# A minibinder against a Siphonobacter response regulatory domain

The target is a response regulatory domain-containing protein from Siphonobacter.

Target sequence: MFNCLLLHRSYLTNTLLEHYIRRTGCLDLTWTGSYSSEAVQEIRSGKYDLVFVSLPEPHSLLPEPLVTTLRHCKSLILSSLYPEHLYAHYQLERLHFLTEPFPAQQFQQAIEKYIALAESGY

Starting binder: SRVAEVFDKLLRQPSGLSPEERRRRLEEIRRDLEAYKGFPRQLAALYEILDELAREGEAAKKAGRLNSEAEKQRYEAVLDARALAKAFMDQ

Here is the predicted structure of the unmutated complex.
Amino acid sequence: MFNCLLLHRSYLTNTLLEHYIRRTGCLDLTWTGSYSSEAVQEIRSGKYDLVFVSLPEPHSLLPEPLVTTLRHCKSLILSSLYPEHLYAHYQLERLHFLTEPFPAQQFQQAIEKYIALAESGY
Amino acid sequence: SRVAEVFDKLLRQPSGLSPEERRRRLEEIRRDLEAYKGFPRQLAALYEILDELAREGEAAKKAGRLNSEAEKQRYEAVLDARALAKAFMDQ
Repeated sequence: MFNCLLLHRSYLTNTLLEHYIRRTGCLDLTWTGSYSSEAVQEIRSGKYDLVFVSLPEPHSLLPEPLVTTLRHCKSLILSSLYPEHLYAHYQLERLHFLTEPFPAQQFQQAIEKYIALAESGY
Repeated sequence: SRVAEVFDKLLRQPSGLSPEERRRRLEEIRRDLEAYKGFPRQLAALYEILDELAREGEAAKKAGRLNSEAEKQRYEAVLDARALAKAFMDQ
């Protein structure tokens, strides 16, 4: 079981990702929330193996403390309706970038790659 | 508009939420779907995903596996989102 945190921009994106995460059988989603100071504290706690961030539209900036924290994440998966290059200014090192909306198979493939990396000791 | 008609219809349906909570959720879903304005292929793909999730939720409900309030609310949200997404596609 991999312990997961989800930052979501909206109710709809949270609902969709939660469905996909629960289907995997190997991910335990134990915290969800918005782009808050509480999220920063949760990520910094070191309790999570995998962090999902459903990004806001490019003009809606993430808080600087959150961006700084996300830059240090070991295993970060990003998603957005918009092309990744529009978020390049954050300088985030992600494992995957998922273009929304994505089917369950694409999500499952991303998780299988994460598991392979985690088992190899990356 | 078609979206407004569907929104009002959904608001009048029975729900596990208070009327105020129901309106707030529907407004959040509508706002989220507004992001798909200009992305018609992505909206159609989203509709298909929502339709699949709705069918899965229906099967779970019939099998008696939809037991927690959280599960029921996620199912209701999928149904709302599917209906509103269809309305956006039709306008």

All structures and effects described here are computed, and none has been measured at the bench.

## The edges near target Y11 and Y82

The first variant, A35P+V78I, leaves predicted affinity about where it is in the starting binder, our initial reference. In binder helix 2, A35 only grazes target L81, and proline does little more, brushing target E57, L81 and Y82. In helix 4, V78 rests against target H19, whereas isoleucine merely skims H19 and T15, and binder R74 comes away from target R22. Neither new side chain finds a real seat, and the reference stays.

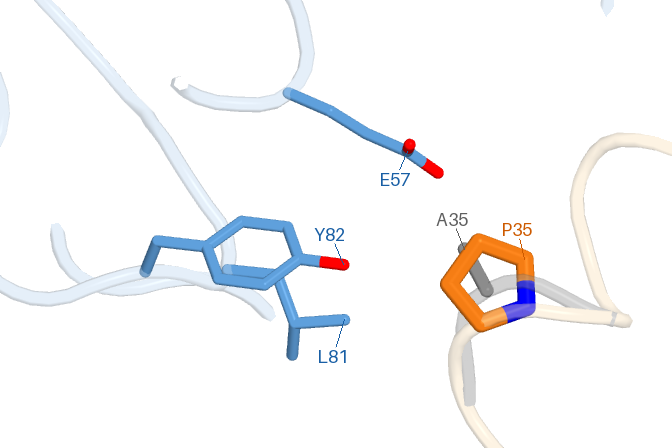
Binder mutation A35P beside target E57, L81 and Y82, with the old side chain in gray, the new one in orange and target residues in blue. In every panel, a dashed line is a polar contact in that particular model; the description keeps to bonds found in a majority of the models.

With E21G, predicted affinity rises, and this variant becomes the reference. Neither the glutamate nor the glycine at this helix 2 position keeps any contact with the target, so the contacts do not explain the gain.

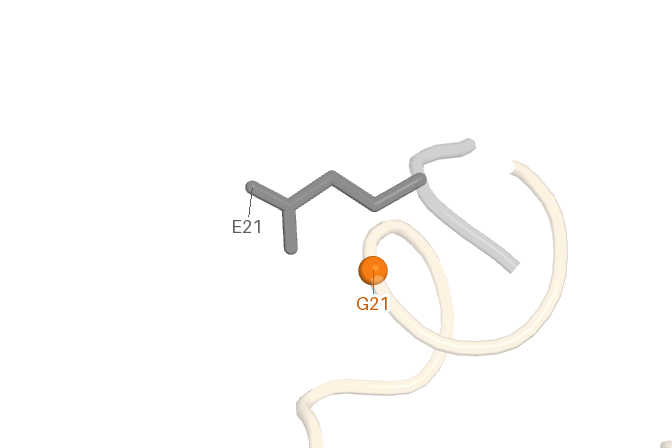
Binder mutation E21G, with no target residue near enough to be drawn.

E28M+F39L makes no appreciable difference to predicted affinity and is not kept. Methionine lies against target Y11 just as E28 does, suggesting that this contact does not need the charge. In the binder loop, F39 leans on target L81 and Y82, while leucine has no lasting contact. Binder Q42 also leaves target L81, and binder L50 meets target L16. Either the loop contact is worth little or the other changes offset its loss.

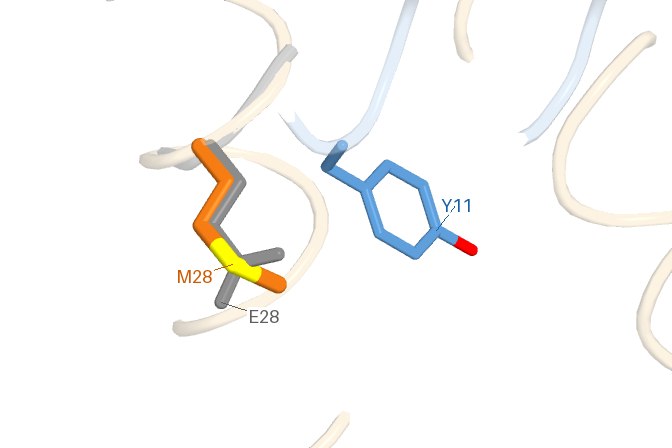
Binder mutation E28M next to target Y11.

## Helices 2 and 3 against target L12 and P101

D32L+A45M lowers predicted affinity. Binder D32 sits against target S10 and L12 and hydrogen bonds to the backbone of Y11 and L12. These residues begin a target helix, where exposed backbone amides are natural partners for a carboxylate. Leucine still touches L12 but cannot make those bonds. Nearby, binder E28 shifts to target S10 and the Y11 backbone, while binder I29 and L33 lose their hold on Y11 and L12, respectively. In helix 3, M45 presses on target P101, which alanine hardly reaches. The lost aspartate is a plausible cause, though the methionine may share the blame.

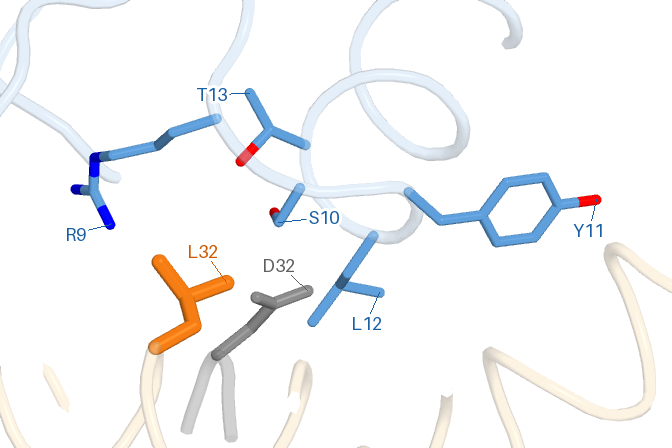
Binder mutation D32L with target R9, S10, Y11, L12 and T13.

For Y36L+I49K, predicted affinity falls sharply, and the binder adopts a different pose. In the reference, binder Y36 covers target L81 and P101, and I49 lies on target P101 and F102. Neither replacement stays in touch with the target. Removing an aromatic ring and bringing a charge to the same nonpolar patch probably undoes the fit, but the two effects cannot be separated.

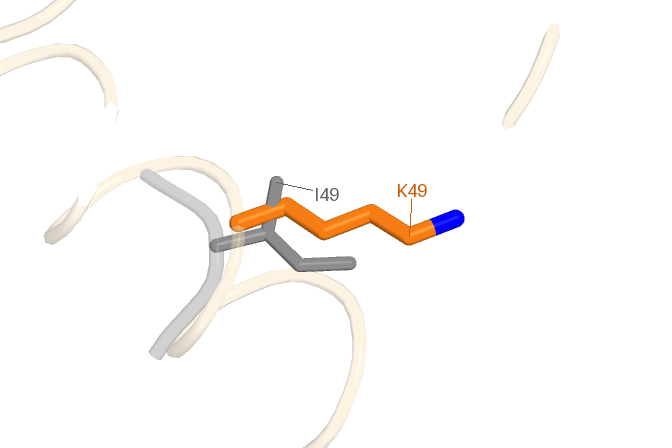
Binder mutation I49K, with the reference binder superimposed on the variant's pose and no target residue within drawing range.

## Helix 4 along the target helix

After E71D, predicted affinity is essentially unchanged, so the reference keeps E71. The glutamate has no regular partner on the target, whereas aspartate forms a salt bridge with target R22. An ion pair at the rim often gains little over leaving both charges in water, which may be the case here.

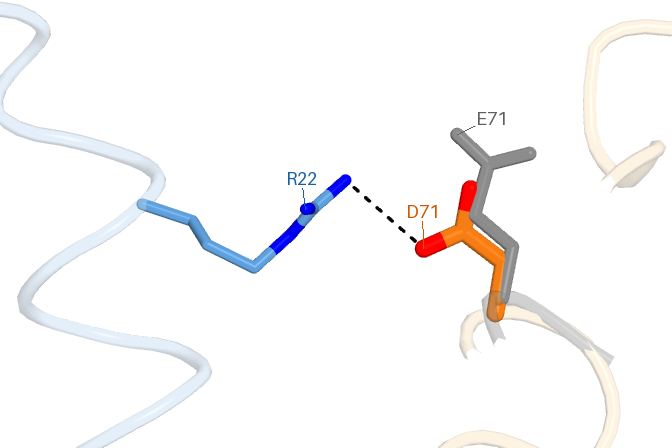
Binder mutation E71D beside target R22.

A45M+V78S brings a fall in predicted affinity. Binder M45 again reaches target P101, while serine gives up the contact that V78 makes with target H19. That loss could account for the result. However, both variants carrying A45M fare worse, so extra bulk beside P101 may itself be unhelpful.

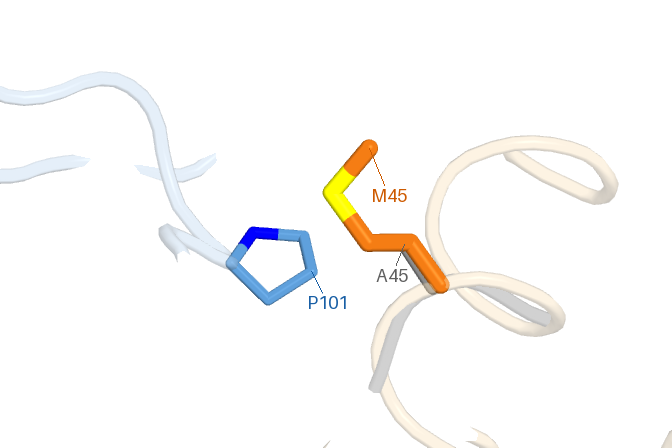
Binder mutation A45M next to target P101.

R74I+A81M raises predicted affinity, and both mutations join E21G in the reference. Binder R74 lies against target R22, placing like charges together; isoleucine removes that pairing and settles on target H19, which binder V78 now leaves. Binder A81 scarcely reaches target L12, but methionine extends across Y11, L12 and T15. Relief of repulsion and better coverage of a largely nonpolar helix face are both reasonable explanations, and this variant does not distinguish them.

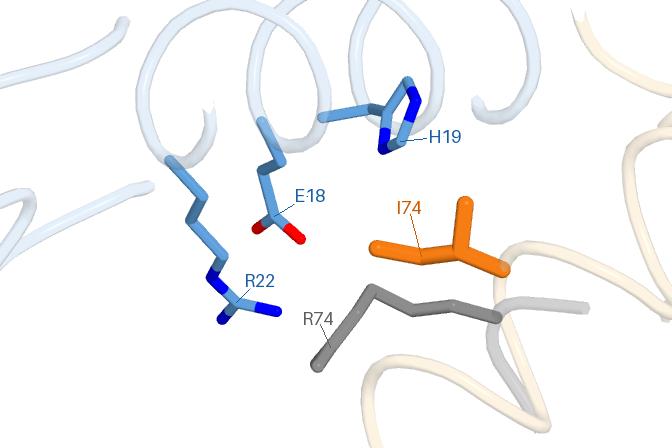
Binder mutation R74I with target E18, H19 and R22.

## The face spanning the target's helix and loops

With R25A+L46N, predicted affinity falls steeply, and the binder can no longer be placed reliably on the target. In the reference, binder R25 lies along target Y11, and L46 bridges target L12 and P101, linking the helix to the loop. There are no trustworthy new contacts to compare. A polar amide between those nonpolar residues would likely be costly, although trimming R25 may contribute.

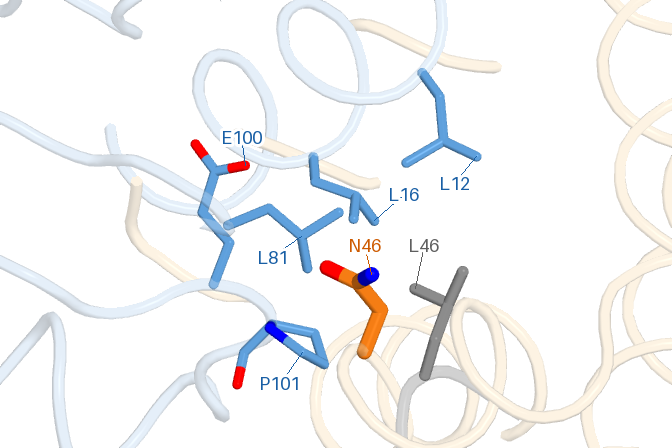
Binder mutation L46N, with the variant superimposed on the reference pose beside target L12, L16, L81, E100 and P101.

Q42K+A70R produces a rise in predicted affinity and is carried forward as the reference. Like the glutamine, binder K42 rests on target L81 and P101, but it adds hydrogen bonds to the backbone of target L81 and E100. Lysine suits such a site, with a nonpolar stem and a tip that can donate to carbonyls. In helix 4, A70 only brushes target R22, whereas arginine lies against it and forms a salt bridge with target E18, at the price of bringing positive charges close. Binder I74 also gains contact with E18. Either mutation, or both, could supply the benefit.

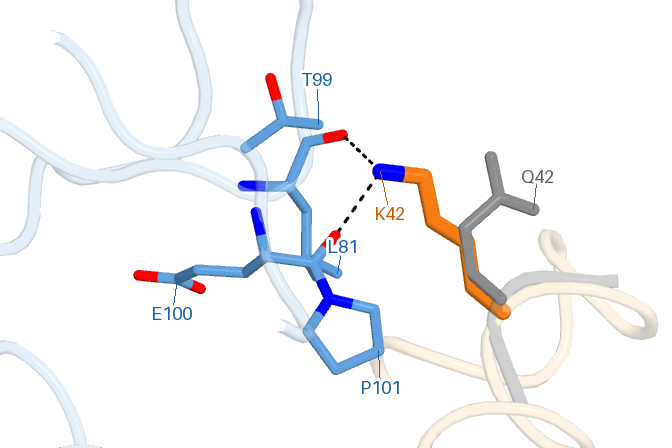
Binder mutation Q42K among target L81, T99, E100 and P101.

On introducing I49V+M81L, predicted affinity falls. Binder I49 now spans target P101, F102 and P103, while valine, a carbon smaller, just grazes target Y20, F102 and P103. Leucine at binder position 81 keeps target L12 and T15 but misses Y11, and binder Y36 slips off target P101. Both mutations preserve nonpolar character, so reach and shape seem to matter at one or both sites.

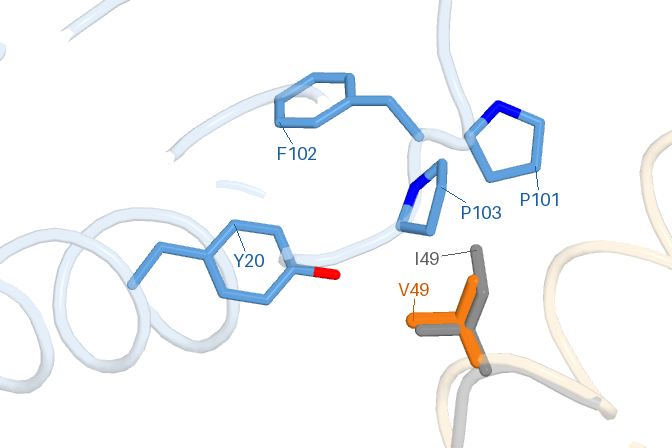
Binder mutation I49V with target Y20, P101, F102 and P103.

R25W+M81S also lowers predicted affinity. Tryptophan retains the arginine's contact with target Y11, but serine leaves only a faint touch on target L12 where methionine covers Y11, L12 and T15. Packing loosens elsewhere too: binder L46 loses target L12, binder L53 loses target Y20, and binder A77 loses target Y11. Taken with the preceding variant, this suggests that the length of binder M81 is useful, though it is never changed alone.

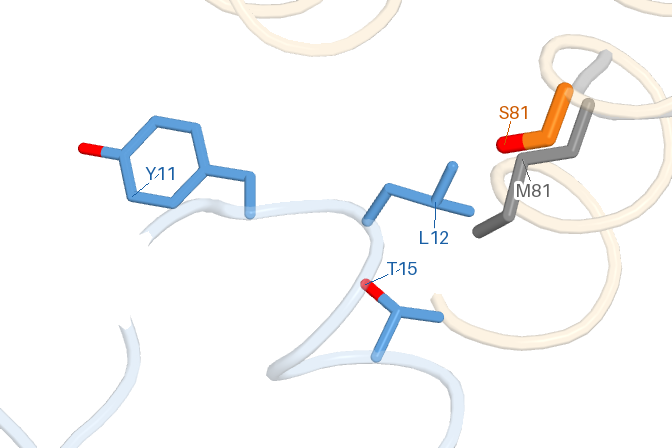
Binder mutation M81S facing target Y11, L12 and T15.

## The binder loop and the flanks of the target helix

Under R25N+F39M, predicted affinity holds level, and the reference stands. Asparagine stays against target Y11, as arginine does, and adds a hydrogen bond to it. Methionine takes over the phenylalanine's contact with target Y82. Both binder positions appear to accept different side chains, and the added bond brings no evident net benefit.

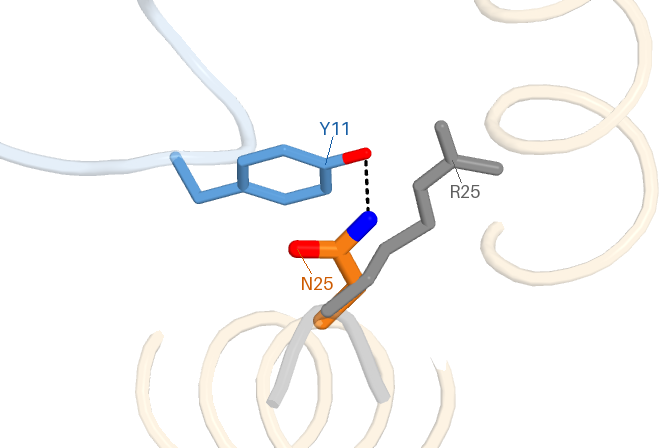
Binder mutation R25N beside target Y11.

F39L+K42F causes a large fall in predicted affinity, leaving no dependable model of the complex. Phenylalanine cannot reproduce the hydrogen bonds from binder K42 to the backbone of target L81 and E100, and its ring may fit poorly between target L81 and P101. F39L replaces the ring that meets target Y82, but it is tolerated earlier alongside E28M. Suspicion therefore falls mainly on K42F, with the caveat that the background has changed.

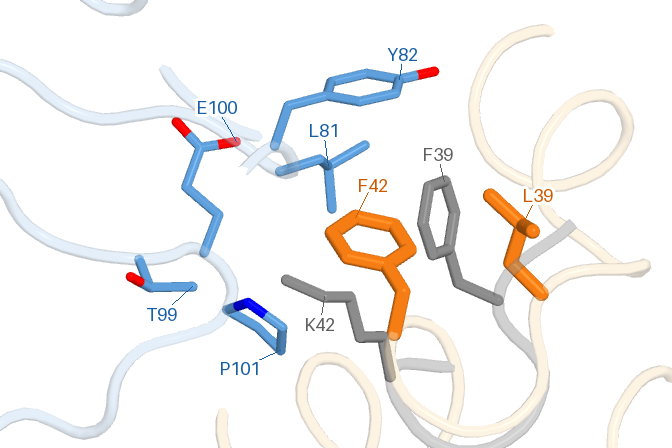
Binder mutations K42F and F39L, with the variant superimposed on the reference pose near target L81, Y82, T99, E100 and P101.

With L53Y alone, predicted affinity falls sharply. Binder L53 nestles against target H19 and Y20. Tyrosine keeps both, reaches target L16 and hydrogen bonds to Y20, so the contacts by themselves do not explain the loss. One possibility is that the ring is too large to fit without straining the surrounding interface.

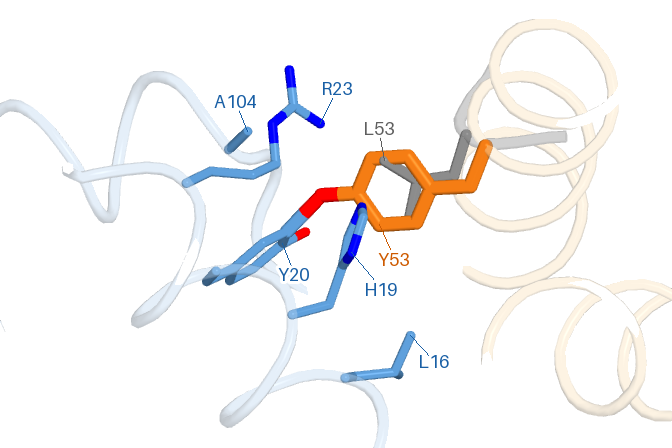
Binder mutation L53Y amid target L16, H19, Y20, R23 and A104.

D32Y sends predicted affinity down. Tyrosine still lies on target S10 and L12 and finds a hydrogen bond to target E100, but the aspartate's bonds to the backbone of Y11 and L12 disappear. Here the change at binder position 32 is isolated, and it agrees with the variant containing D32L: capping the start of the target helix appears more valuable than what a larger side chain offers.

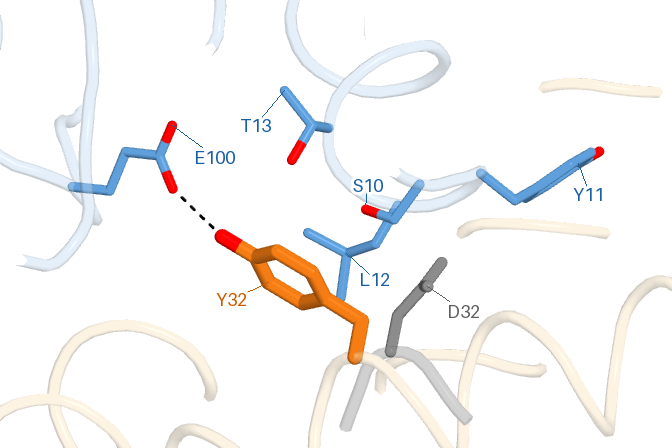
Binder mutation D32Y with target S10, Y11, L12, T13 and E100.

L53N leaves predicted affinity much the same and is not adopted. Asparagine exchanges the leucine's packing against target H19 and Y20 for hydrogen bonds to target H19 and R23, while binder L50 comes into contact with target L16. Since asparagine is close to leucine in size and tyrosine is much larger, this position seems more sensitive to bulk than to polarity.

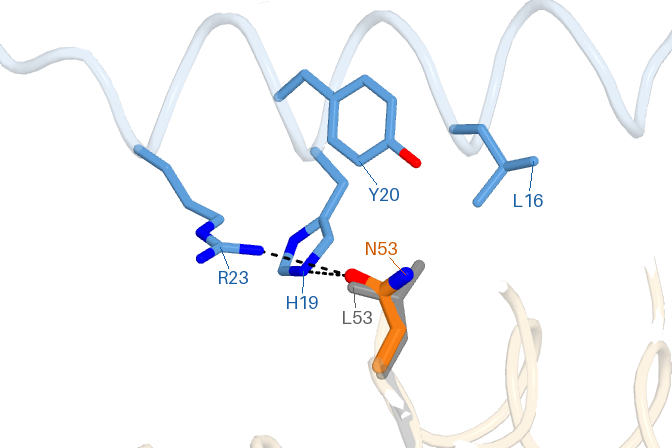
Binder mutation L53N beside target L16, H19, Y20 and R23.

## The whole interface

The best design is E21G+Q42K+A70R+R74I+A81M, with a confidently modelled interface and a predicted affinity far above that of the starting binder.

Final binder: SRVAEVFDKLLRQPSGLSPEGRRRRLEEIRRDLEAYKGFPRKLAALYEILDELAREGEAAKKAGRLNSEREKQIYEAVLDMRALAKAFMDQ

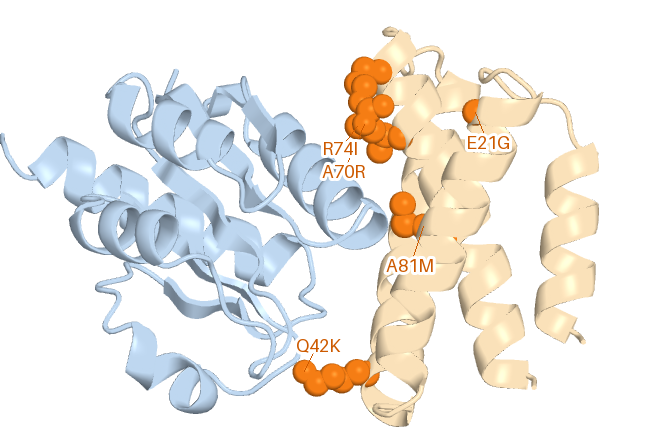
The final complex, with the target in pale blue, the binder in pale orange and side chains that differ from the start as orange spheres.

The predictions favor a continuous nonpolar surface joining target Y11, L12 and T15 to target L81 and the P101–P103 loop. Binder Y36, L46 and I49 cover the loop side, with L46 also reaching the helix, where I29, L33 and a long M81 lie. These positions appear to want well-fitted aromatic or aliphatic side chains, although the evidence comes from contacts and paired mutations.

The favored polar contacts include those to the target backbone: an aspartate at binder position 32 for the start of the helix, and a lysine at 42 for the loops. Facing target E18, H19 and R22, the preferred design has arginine at binder position 70 and an uncharged isoleucine at 74. Binder position 53 takes a medium-sized residue, polar or not, while 25, 28 and 39 allow some variety. Glycine at 21 is favored for reasons the contacts do not reveal.

The predictions argue against replacing binder D32 with a bulky residue or putting tyrosine at 53. Less directly, they disfavor shortening binder residues 36, 49 or 81, making 46 or 49 polar, and placing phenylalanine at 42 or methionine at 45. On this target, an extra hydrogen bond or salt bridge does not by itself promise higher predicted affinity.